# Antibody substitutions at the surface of ribosomal protein uL23

The target is large ribosomal subunit protein uL23 from a Candidatus Aenigmatarchaeota archaeon.

Target sequence: MAEAVKREKSAAKKVTKAASDKKKSSLPPLTNPWTILQYPHLTEKSIGLVESKNTLVFVVDPRMNKKQVKWAVEHAFSVRVTNVNVLNDRKNRKRAFVTLAKENNALDIATRLGMI

Starting antibody Fv, numbered sequentially along each chain: VH: EVQLQQSGPELVQPGASVKISCKTSGYTFTSYVMHWVKQSHGKSLEWIGGILPRYGKISYKQSFKDKATLTVDKSSSTAYMELNSLTSEDSAVYYCATRNFNYWGQGTLVTVSA VL: DILLTQSPAILSVSPGERVSFSCRASQSIFFFLHWFQQRINGSPRLLIEYIPVLASGIPSRFSGSGSGTDFTLTINSVESEDIADYYCQQRYEEPRTFGSGTKLEIK

Modelled complex:
Amino acid sequence: MAEAVKREKSAAKKVTKAASDKKKSSLPPLTNPWTILQYPHLTEKSIGLVESKNTLVFVVDPRMNKKQVKWAVEHAFSVRVTNVNVLNDRKNRKRAFVTLAKENNALDIATRLGMI
Amino acid sequence: EVQLQQSGPELVQPGASVKISCKTSGYTFTSYVMHWVKQSHGKSLEWIGGILPRYGKISYKQSFKDKATLTVDKSSSTAYMELNSLTSEDSAVYYCATRNFNYWGQGTLVTVSA
Amino acid sequence: DILLTQSPAILSVSPGERVSFSCRASQSIFFFLHWFQQRINGSPRLLIEYIPVLASGIPSRFSGSGSGTDFTLTINSVESEDIADYYCQQRYEEPRTFGSGTKLEIK
Repeated sequence: MAEAVKREKSAAKKVTKAASDKKKSSLPPLTNPWTILQYPHLTEKSIGLVESKNTLVFVVDPRMNKKQVKWAVEHAFSVRVTNVNVLNDRKNRKRAFVTLAKENNALDIATRLGMI
Repeated sequence: EVQLQQSGPELVQPGASVKISCKTSGYTFTSYVMHWVKQSHGKSLEWIGGILPRYGKISYKQSFKDKATLTVDKSSSTAYMELNSLTSEDSAVYYCATRNFNYWGQGTLVTVSA
Repeated sequence: DILLTQSPAILSVSPGERVSFSCRASQSIFFFLHWFQQRINGSPRLLIEYIPVLASGIPSRFSGSGSGTDFTLTINSVESEDIADYYCQQRYEEPRTFGSGTKLEIK
């Protein structure tokens, strides 16, 4: 399963790179961060991470890597991200654990967005 | 099971104050924002504000900053909203809601008599 | 404040029909649009937690779609218990705002 997912990502990445090279003469606008961030992951455990670890948990597009998730969160919220960990769950959803720099308060963001 | 039980209806005179309670059970009260929502008869819903009980962090819609005061009692898992200087425009049903608006109280009717 | 415009004000349909509710935001709110049902004398009930995610216990005949400024709630086969007012809400920024509502009537 991991090898098949990795191979599909490599193929998708290769196609994306070829399309990007083709599209350089007619490139669309930058990707909207909210096409990468699908919705918040809201469980007692993940909500606890907001407070204990300054960490937001999102379900993200499975095709996206840690760098793209970091970019999306930084641009969506005007914050600095220090770490991204990802996990594929049993339902083939990719969860991203996004830790903010100490100058950015994950609790304020979670409260504003109705995550808590 | 999550429950939000609001205090009963209020009939009050103009200029008075009223304090509405929202007693909760079935979830971790301190971890989630308690929201308050106004609904005038036959009209849409209007967000008043929210309070995060663990820190007492409060947000108000600007138009309610001088009208409403949100407080909590953590020991009884109860949220309160006080409305002051009541006028007929404050006559409405008031709701508490929490857990990202997944759970709502039954509403409290406030009637300000002329 | 972000204005949410719901149309039409009243929908009147027969049981089993497909119905769609429209909500338009005054600025992009991306996917931060939520839907509520309110039956007569009842409290609001969350239908769409985050598009397209249904809130817990909501029947699969409900679905939410859209992004940016244009959003739709759909009931693919209306039932009599769906007689209610329907409201959209945005949570992209404070203050939270609601649409003016659409009343669903069953012929």

All structures and outcomes here are predictions from a structural model, plausible but not confirmed by measurement.

## The CDR-H1 and CDR-L2 loops

Does heavy-chain S31N help or harm binding?

Neither, the model predicts, so the starting design remains the parent sequence. Heavy-chain Ser31 only grazes target Ile116, and the longer asparagine adds an equally faint touch on target Ile47. Exchanging neutral polar groups at this margin seems to matter little.

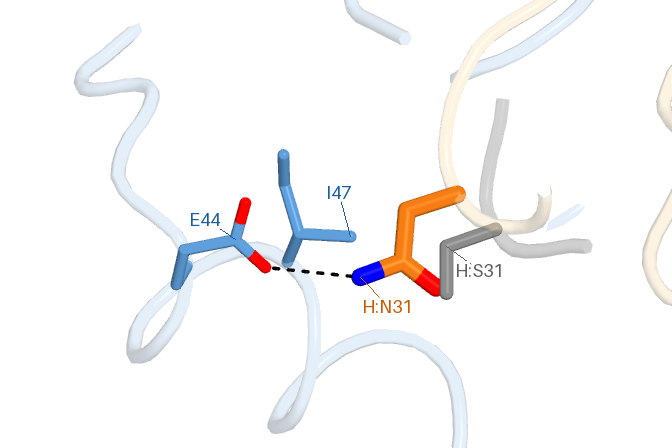
Heavy-chain S31N, with the old side chain in gray, the new one in orange, and target Glu44 and Ile47 in blue. Throughout, dashed lines are the polar contacts of just the one model drawn; some don't hold up in repeat predictions, and the text doesn't count them.

What would you expect from light-chain P52K?

Expect stronger binding, probably, and P52K joins the parent sequence. Neither proline nor lysine keeps a contact with the target, so direct contacts do not explain the gain. Elsewhere, light-chain Arg91 settles against target Gly114. Removing proline's backbone constraint may let the loops adjust.

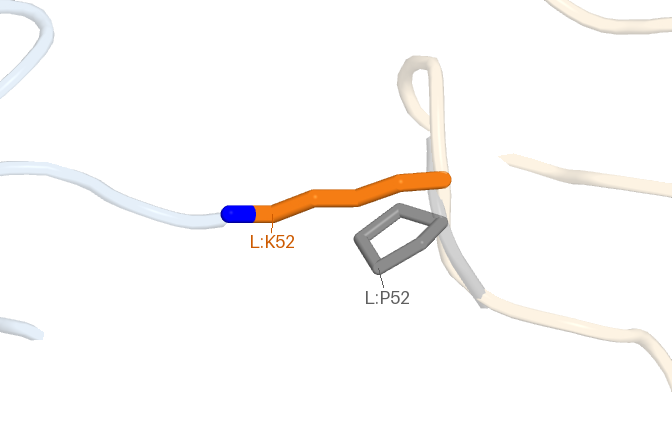
Light-chain P52K, with no target residue near enough to be drawn.

Compared with the parent sequence, does heavy-chain S31E improve binding?

No, predicted binding declines, and serine stays. Heavy-chain Ser31 has no lasting target contact in this parent, whereas glutamate brings a negative charge close to target Glu51. Since neutral asparagine is tolerated, repulsion is the likely cause.

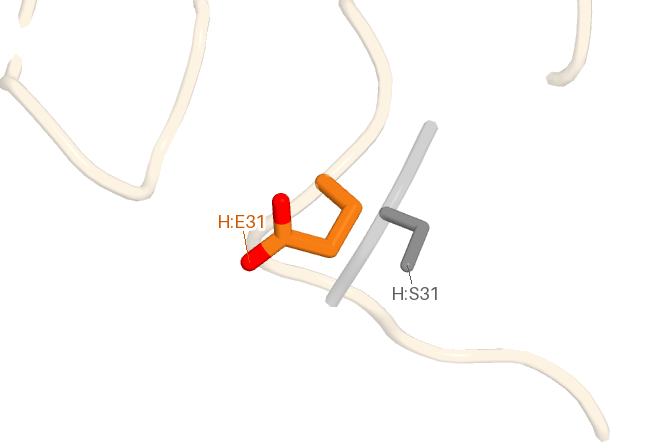
Heavy-chain S31E, shown without any target residues.

## CDR-L1 and the CDR2 loops

How would light-chain F30H affect complex formation?

Complex formation is predicted to be favored, and F30H is carried forward. Both rings lie against target Trp34, while light-chain Arg91 loses its packing with target Gly114. A smaller, more polar ring may suit this spot beside the tryptophan, though the contacts show no clear reason for the gain.

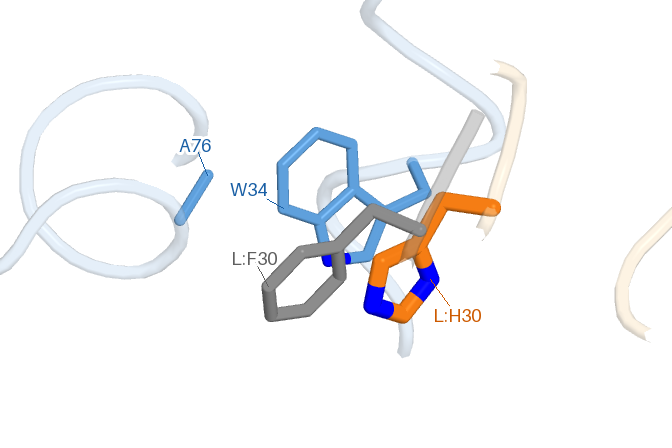
Light-chain F30H beside target Trp34 and Ala76.

Does the heavy-chain K57N variant retain, exceed or fall short of the parent sequence's binding?

It is predicted to retain it, and the parent is unchanged. Heavy-chain Lys57 forms a salt bridge with target Asp108, which the shorter, uncharged asparagine scarcely reaches. The bridge apparently adds little, as is common when water competes for surface charges.

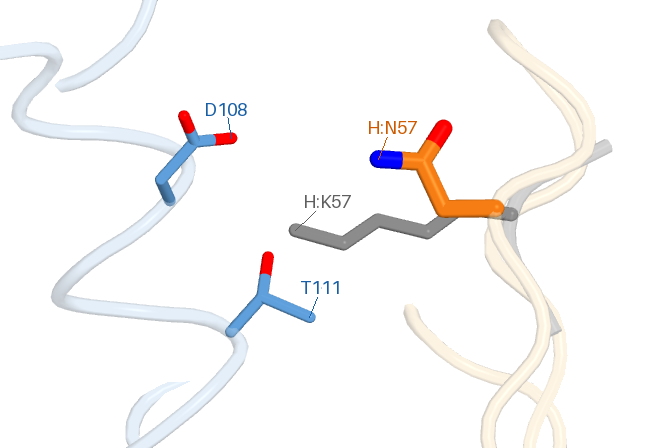
Heavy-chain K57N with target Asp108 and Thr111.

Does light-chain H30Y do anything to binding at all?

Yes, it weakens predicted binding, so histidine stays. Tyrosine still rests on target Trp34, and heavy-chain Tyr32 gains contact with target Ile116, so no lost contact accounts for the decline. Histidine outperforms both phenylalanine and tyrosine, which suggests a preference for a compact polar ring.

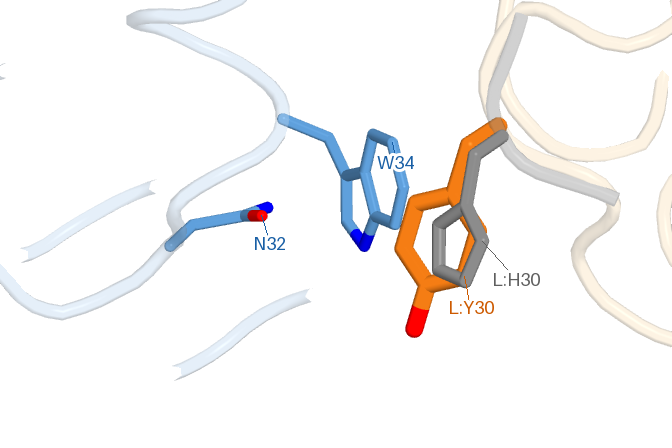
Light-chain H30Y with target Asn32 and Trp34.

Is light-chain V53L a help or a hindrance?

Neither, by prediction, and valine is kept. Both aliphatic side chains sit against target Tyr39. Elsewhere, heavy-chain Tyr32 meets target Ile116, and target Trp34 gains a hydrogen bond with light-chain His30 and packing from light-chain Tyr92. These additions bring no clear advantage.

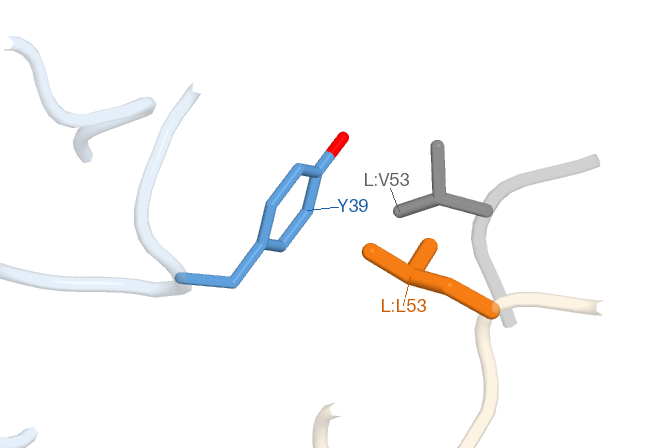
Light-chain V53L next to target Tyr39.

What should happen if the binder carries light-chain F32Y?

Expect much weaker binding, so phenylalanine stays. Light-chain Phe32 lies against both target Trp34 and Leu113. Tyrosine keeps the tryptophan but loses the leucine, and a new hydrogen bond between light-chain His30 and target Trp34 does not compensate. The added hydroxyl probably fits poorly in this hydrophobic patch.

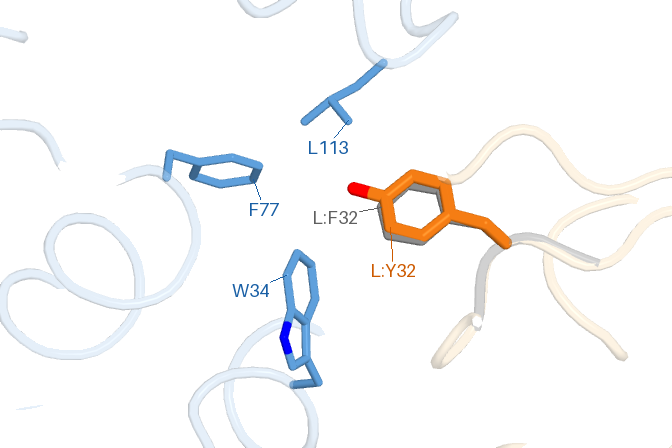
Light-chain F32Y with target Trp34, Phe77 and Leu113, the old binder overlaid on the new pose.

Does heavy-chain R54G bind better than the parent sequence?

No, modelled binding is on a par, and the parent stands. Glycine gives up the arginine's salt bridge to target Glu51, while neighboring heavy-chain Tyr55 gains packing against that glutamate. Either the bridge is worth little or the new contact offsets its loss.

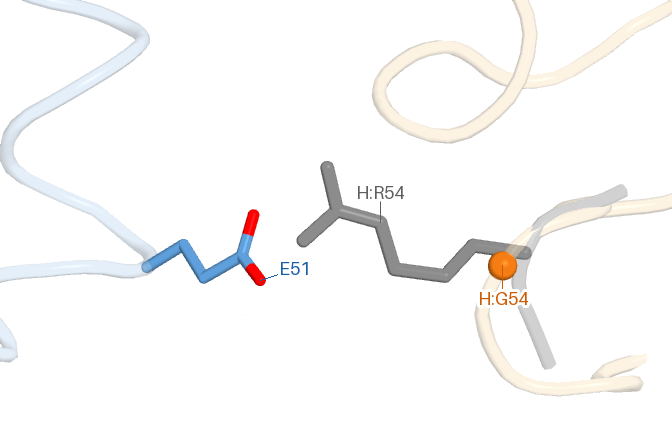
Heavy-chain R54G with target Glu51.

## Around the target's C-terminal tail

What do you predict for complex formation with heavy-chain N100R?

The model favors it, and N100R enters the parent sequence. Asparagine hydrogen-bonds to the backbone of target Met115 and Ile116 and rests on Ile116. Arginine gives up those bonds but lies across target Leu42, Met115 and Ile116, while light-chain His30 gains a hydrogen bond to target Trp34. No salt bridge appears, so the benefit may come from arginine's long side chain covering hydrophobic surface.

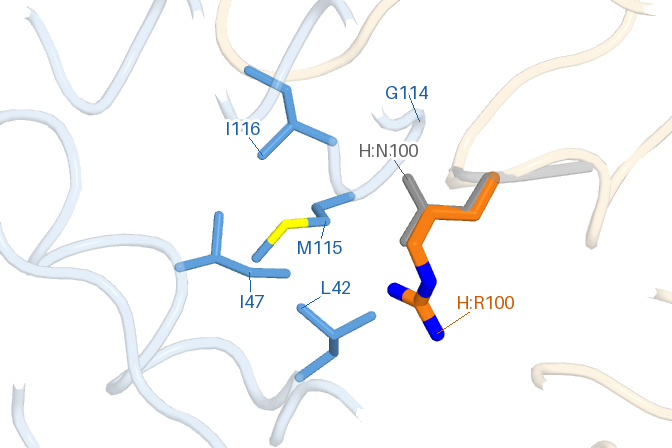
Heavy-chain N100R among target Leu42, Ile47, Gly114, Met115 and Ile116.

Does heavy-chain Y32H match, surpass or trail the parent sequence?

It matches it in predicted binding and is not adopted. Histidine preserves tyrosine's hydrogen bond to target Glu44 but loses its contact with target Ile47. That packing appears dispensable, while the value of the hydrogen bond remains untested.

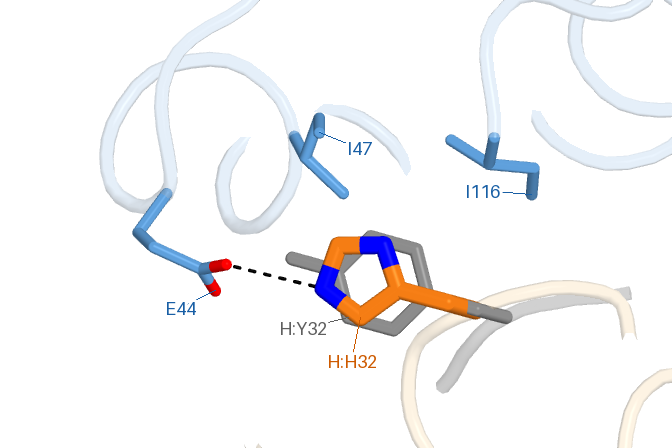
Heavy-chain Y32H with target Glu44, Ile47 and Ile116.

Does light-chain R96H make any difference to binding?

Not really: it is computed to be neutral, and arginine stays. Arginine hydrogen-bonds to the backbone of target Thr111 and Arg112, while histidine reaches only Arg112. Meanwhile, light-chain Arg91 packs against target Gly114 and bonds to its backbone, and light-chain Phe32 meets target Phe77. These gains may balance the loss.

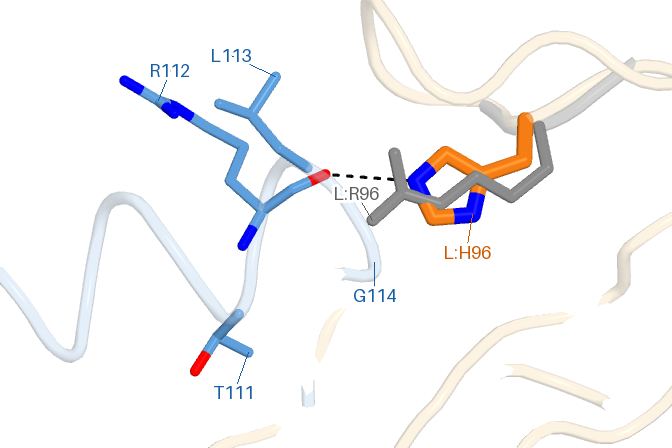
Light-chain R96H alongside target Thr111, Arg112, Leu113 and Gly114.

## The CDR-L2 and CDR-H2 loops

Does light-chain Y50R help or harm?

It harms predicted binding greatly and is dropped. Light-chain Tyr50 spans target Tyr39, Pro40 and Leu42, whereas arginine keeps only Pro40. Light-chain Phe31 also loses target Leu37, and light-chain Val53 loses target Tyr39. This largely nonpolar stretch probably suits a broad ring better than a flexible, charged chain.

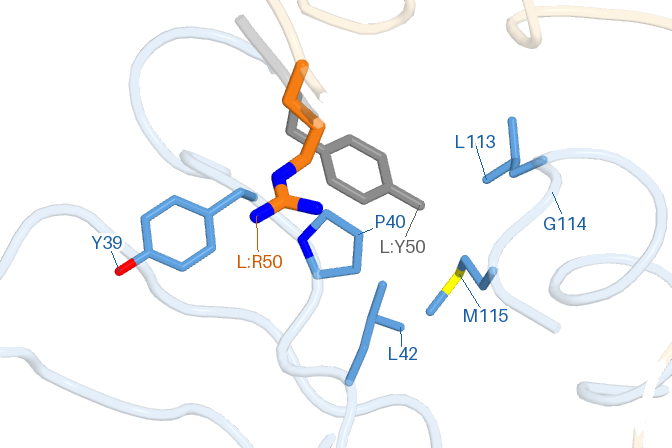
Light-chain Y50R with target residues including Tyr39, Pro40 and Leu42.

What would you expect from heavy-chain R54G now that the parent sequence carries N100R?

Expect roughly unchanged binding, so the parent stands. Glycine removes both the packing and the salt bridge with target Glu51, while heavy-chain Leu52 gains contact with target Ile116. Agreement with the earlier round strengthens the inference that this arginine is dispensable.

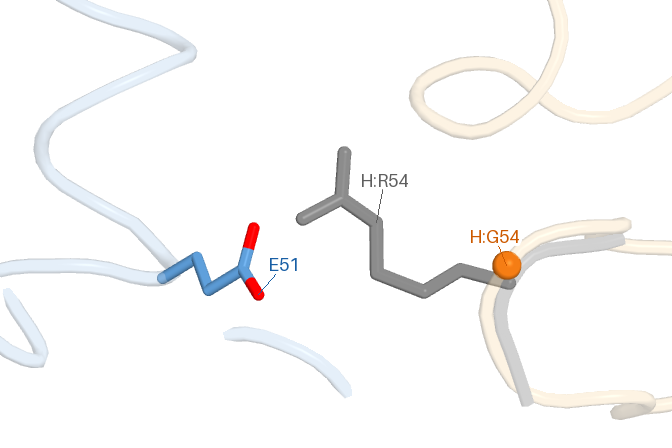
Heavy-chain R54G beside target Glu51.

Is binding with light-chain V53F better than that of the parent sequence?

No, it is predicted to be comparable, and valine remains. Phenylalanine keeps the contact with target Tyr39, but light-chain Tyr50 loses its own, and heavy-chain Tyr32 loses target Ile47. Valine, leucine and phenylalanine all fare alike, so extra hydrophobic bulk seems to offer nothing here.

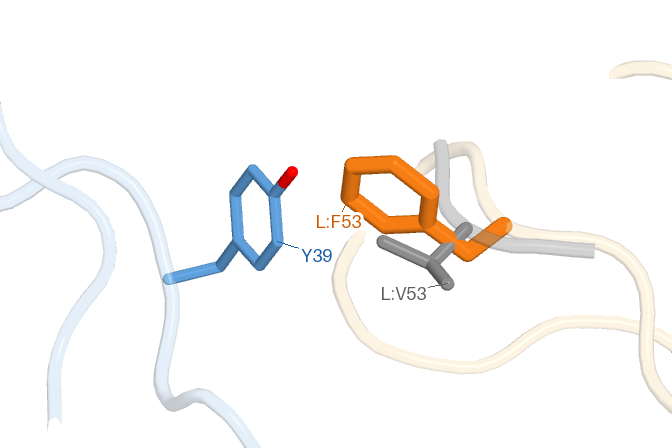
Light-chain V53F next to target Tyr39.

What effect should heavy-chain Y55D have on complex formation?

It is predicted to leave it about the same, and tyrosine is kept. Heavy-chain Tyr55 hydrogen-bonds to target Glu51 and leans on target Leu107. Aspartate loses the bond and only brushes the leucine. Heavy-chain Leu52 gains contact with target Ile116, which may cushion the loss.

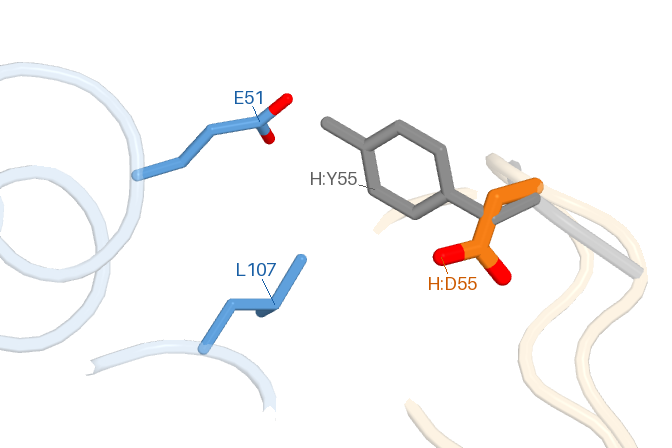
Heavy-chain Y55D with target Glu51 and Leu107.

## The CDR-H3 and CDR-L3 loops

Does heavy-chain R99T retain, exceed or fall short of the parent sequence's binding?

It falls short in the model, and arginine stays. Threonine trades the salt bridge with target Glu44 for contact with target Ile116, and neighboring heavy-chain Arg100 loses its packing against target Met115 and Ile116. Heavy-chain Arg99 may both pair with the acid and hold its loop in place.

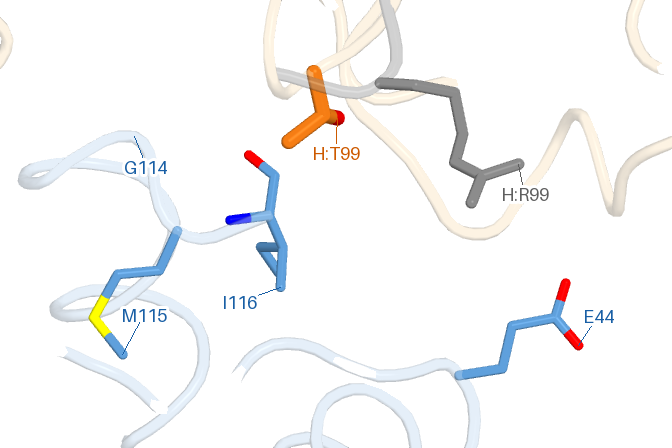
Heavy-chain R99T with target Glu44, Gly114, Met115 and Ile116.

Does light-chain R91Y change binding at all?

Yes, it sharply weakens predicted binding and is not kept. Arginine only skims target Arg112, Leu113 and Gly114, whereas tyrosine presses against Leu113 and Gly114. The contacts do not explain the drop. The rigid ring may crowd the tail, or the lost charge may matter indirectly.

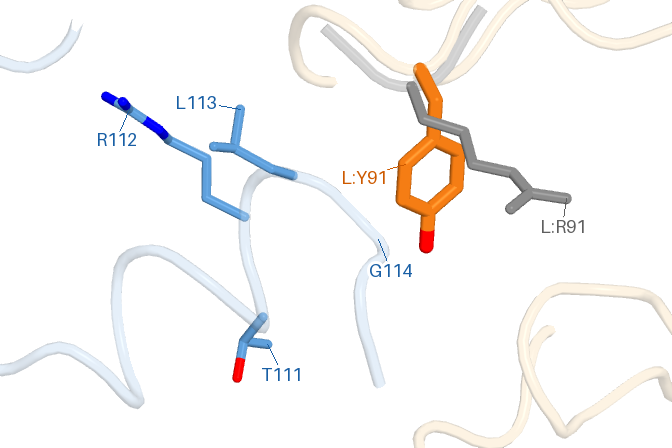
Light-chain R91Y alongside target Thr111, Arg112, Leu113 and Gly114.

## The whole interface

The best design combines light-chain P52K and F30H with heavy-chain N100R. It is predicted to bind far better than the start, and its interface is modelled with confidence.

Final sequence: VH: EVQLQQSGPELVQPGASVKISCKTSGYTFTSYVMHWVKQSHGKSLEWIGGILPRYGKISYKQSFKDKATLTVDKSSSTAYMELNSLTSEDSAVYYCATRRFNYWGQGTLVTVSA VL: DILLTQSPAILSVSPGERVSFSCRASQSIHFFLHWFQQRINGSPRLLIEYIKVLASGIPSRFSGSGSGTDFTLTINSVESEDIADYYCQQRYEEPRTFGSGTKLEIK

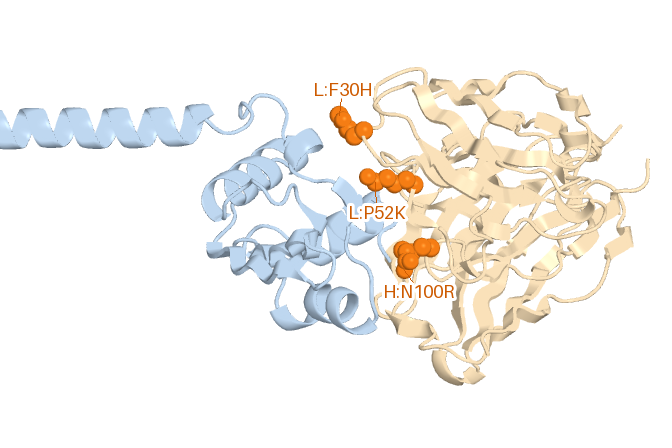
The final complex, with the target in pale blue, the binder in pale orange and the substituted side chains as orange spheres.

The predictions favor light-chain rings over the target's nonpolar surface: Phe32 against target Trp34 and Leu113, Tyr50 across target Tyr39, Pro40 and Leu42, and compact His30 beside target Trp34. Light-chain Phe31 also packs broadly there but is untested. Despite little direct contact, light-chain position 52 prefers lysine to proline, and position 91 prefers arginine to tyrosine.

On the heavy chain, they favor Arg99 paired with target Glu44 and the long Arg100 across target Leu42, Met115 and Ile116. Heavy-chain positions 32, 54, 55 and 57 and light-chain positions 53 and 96 tolerate the single substitutions tried, without benefit.

The predictions argue most strongly against a hydroxyl on light-chain Phe32, arginine at light-chain 50 and tyrosine at light-chain 91. They also disfavor tyrosine at light-chain 30, threonine at heavy-chain 99, and a negative charge at heavy-chain 31 near target Glu51.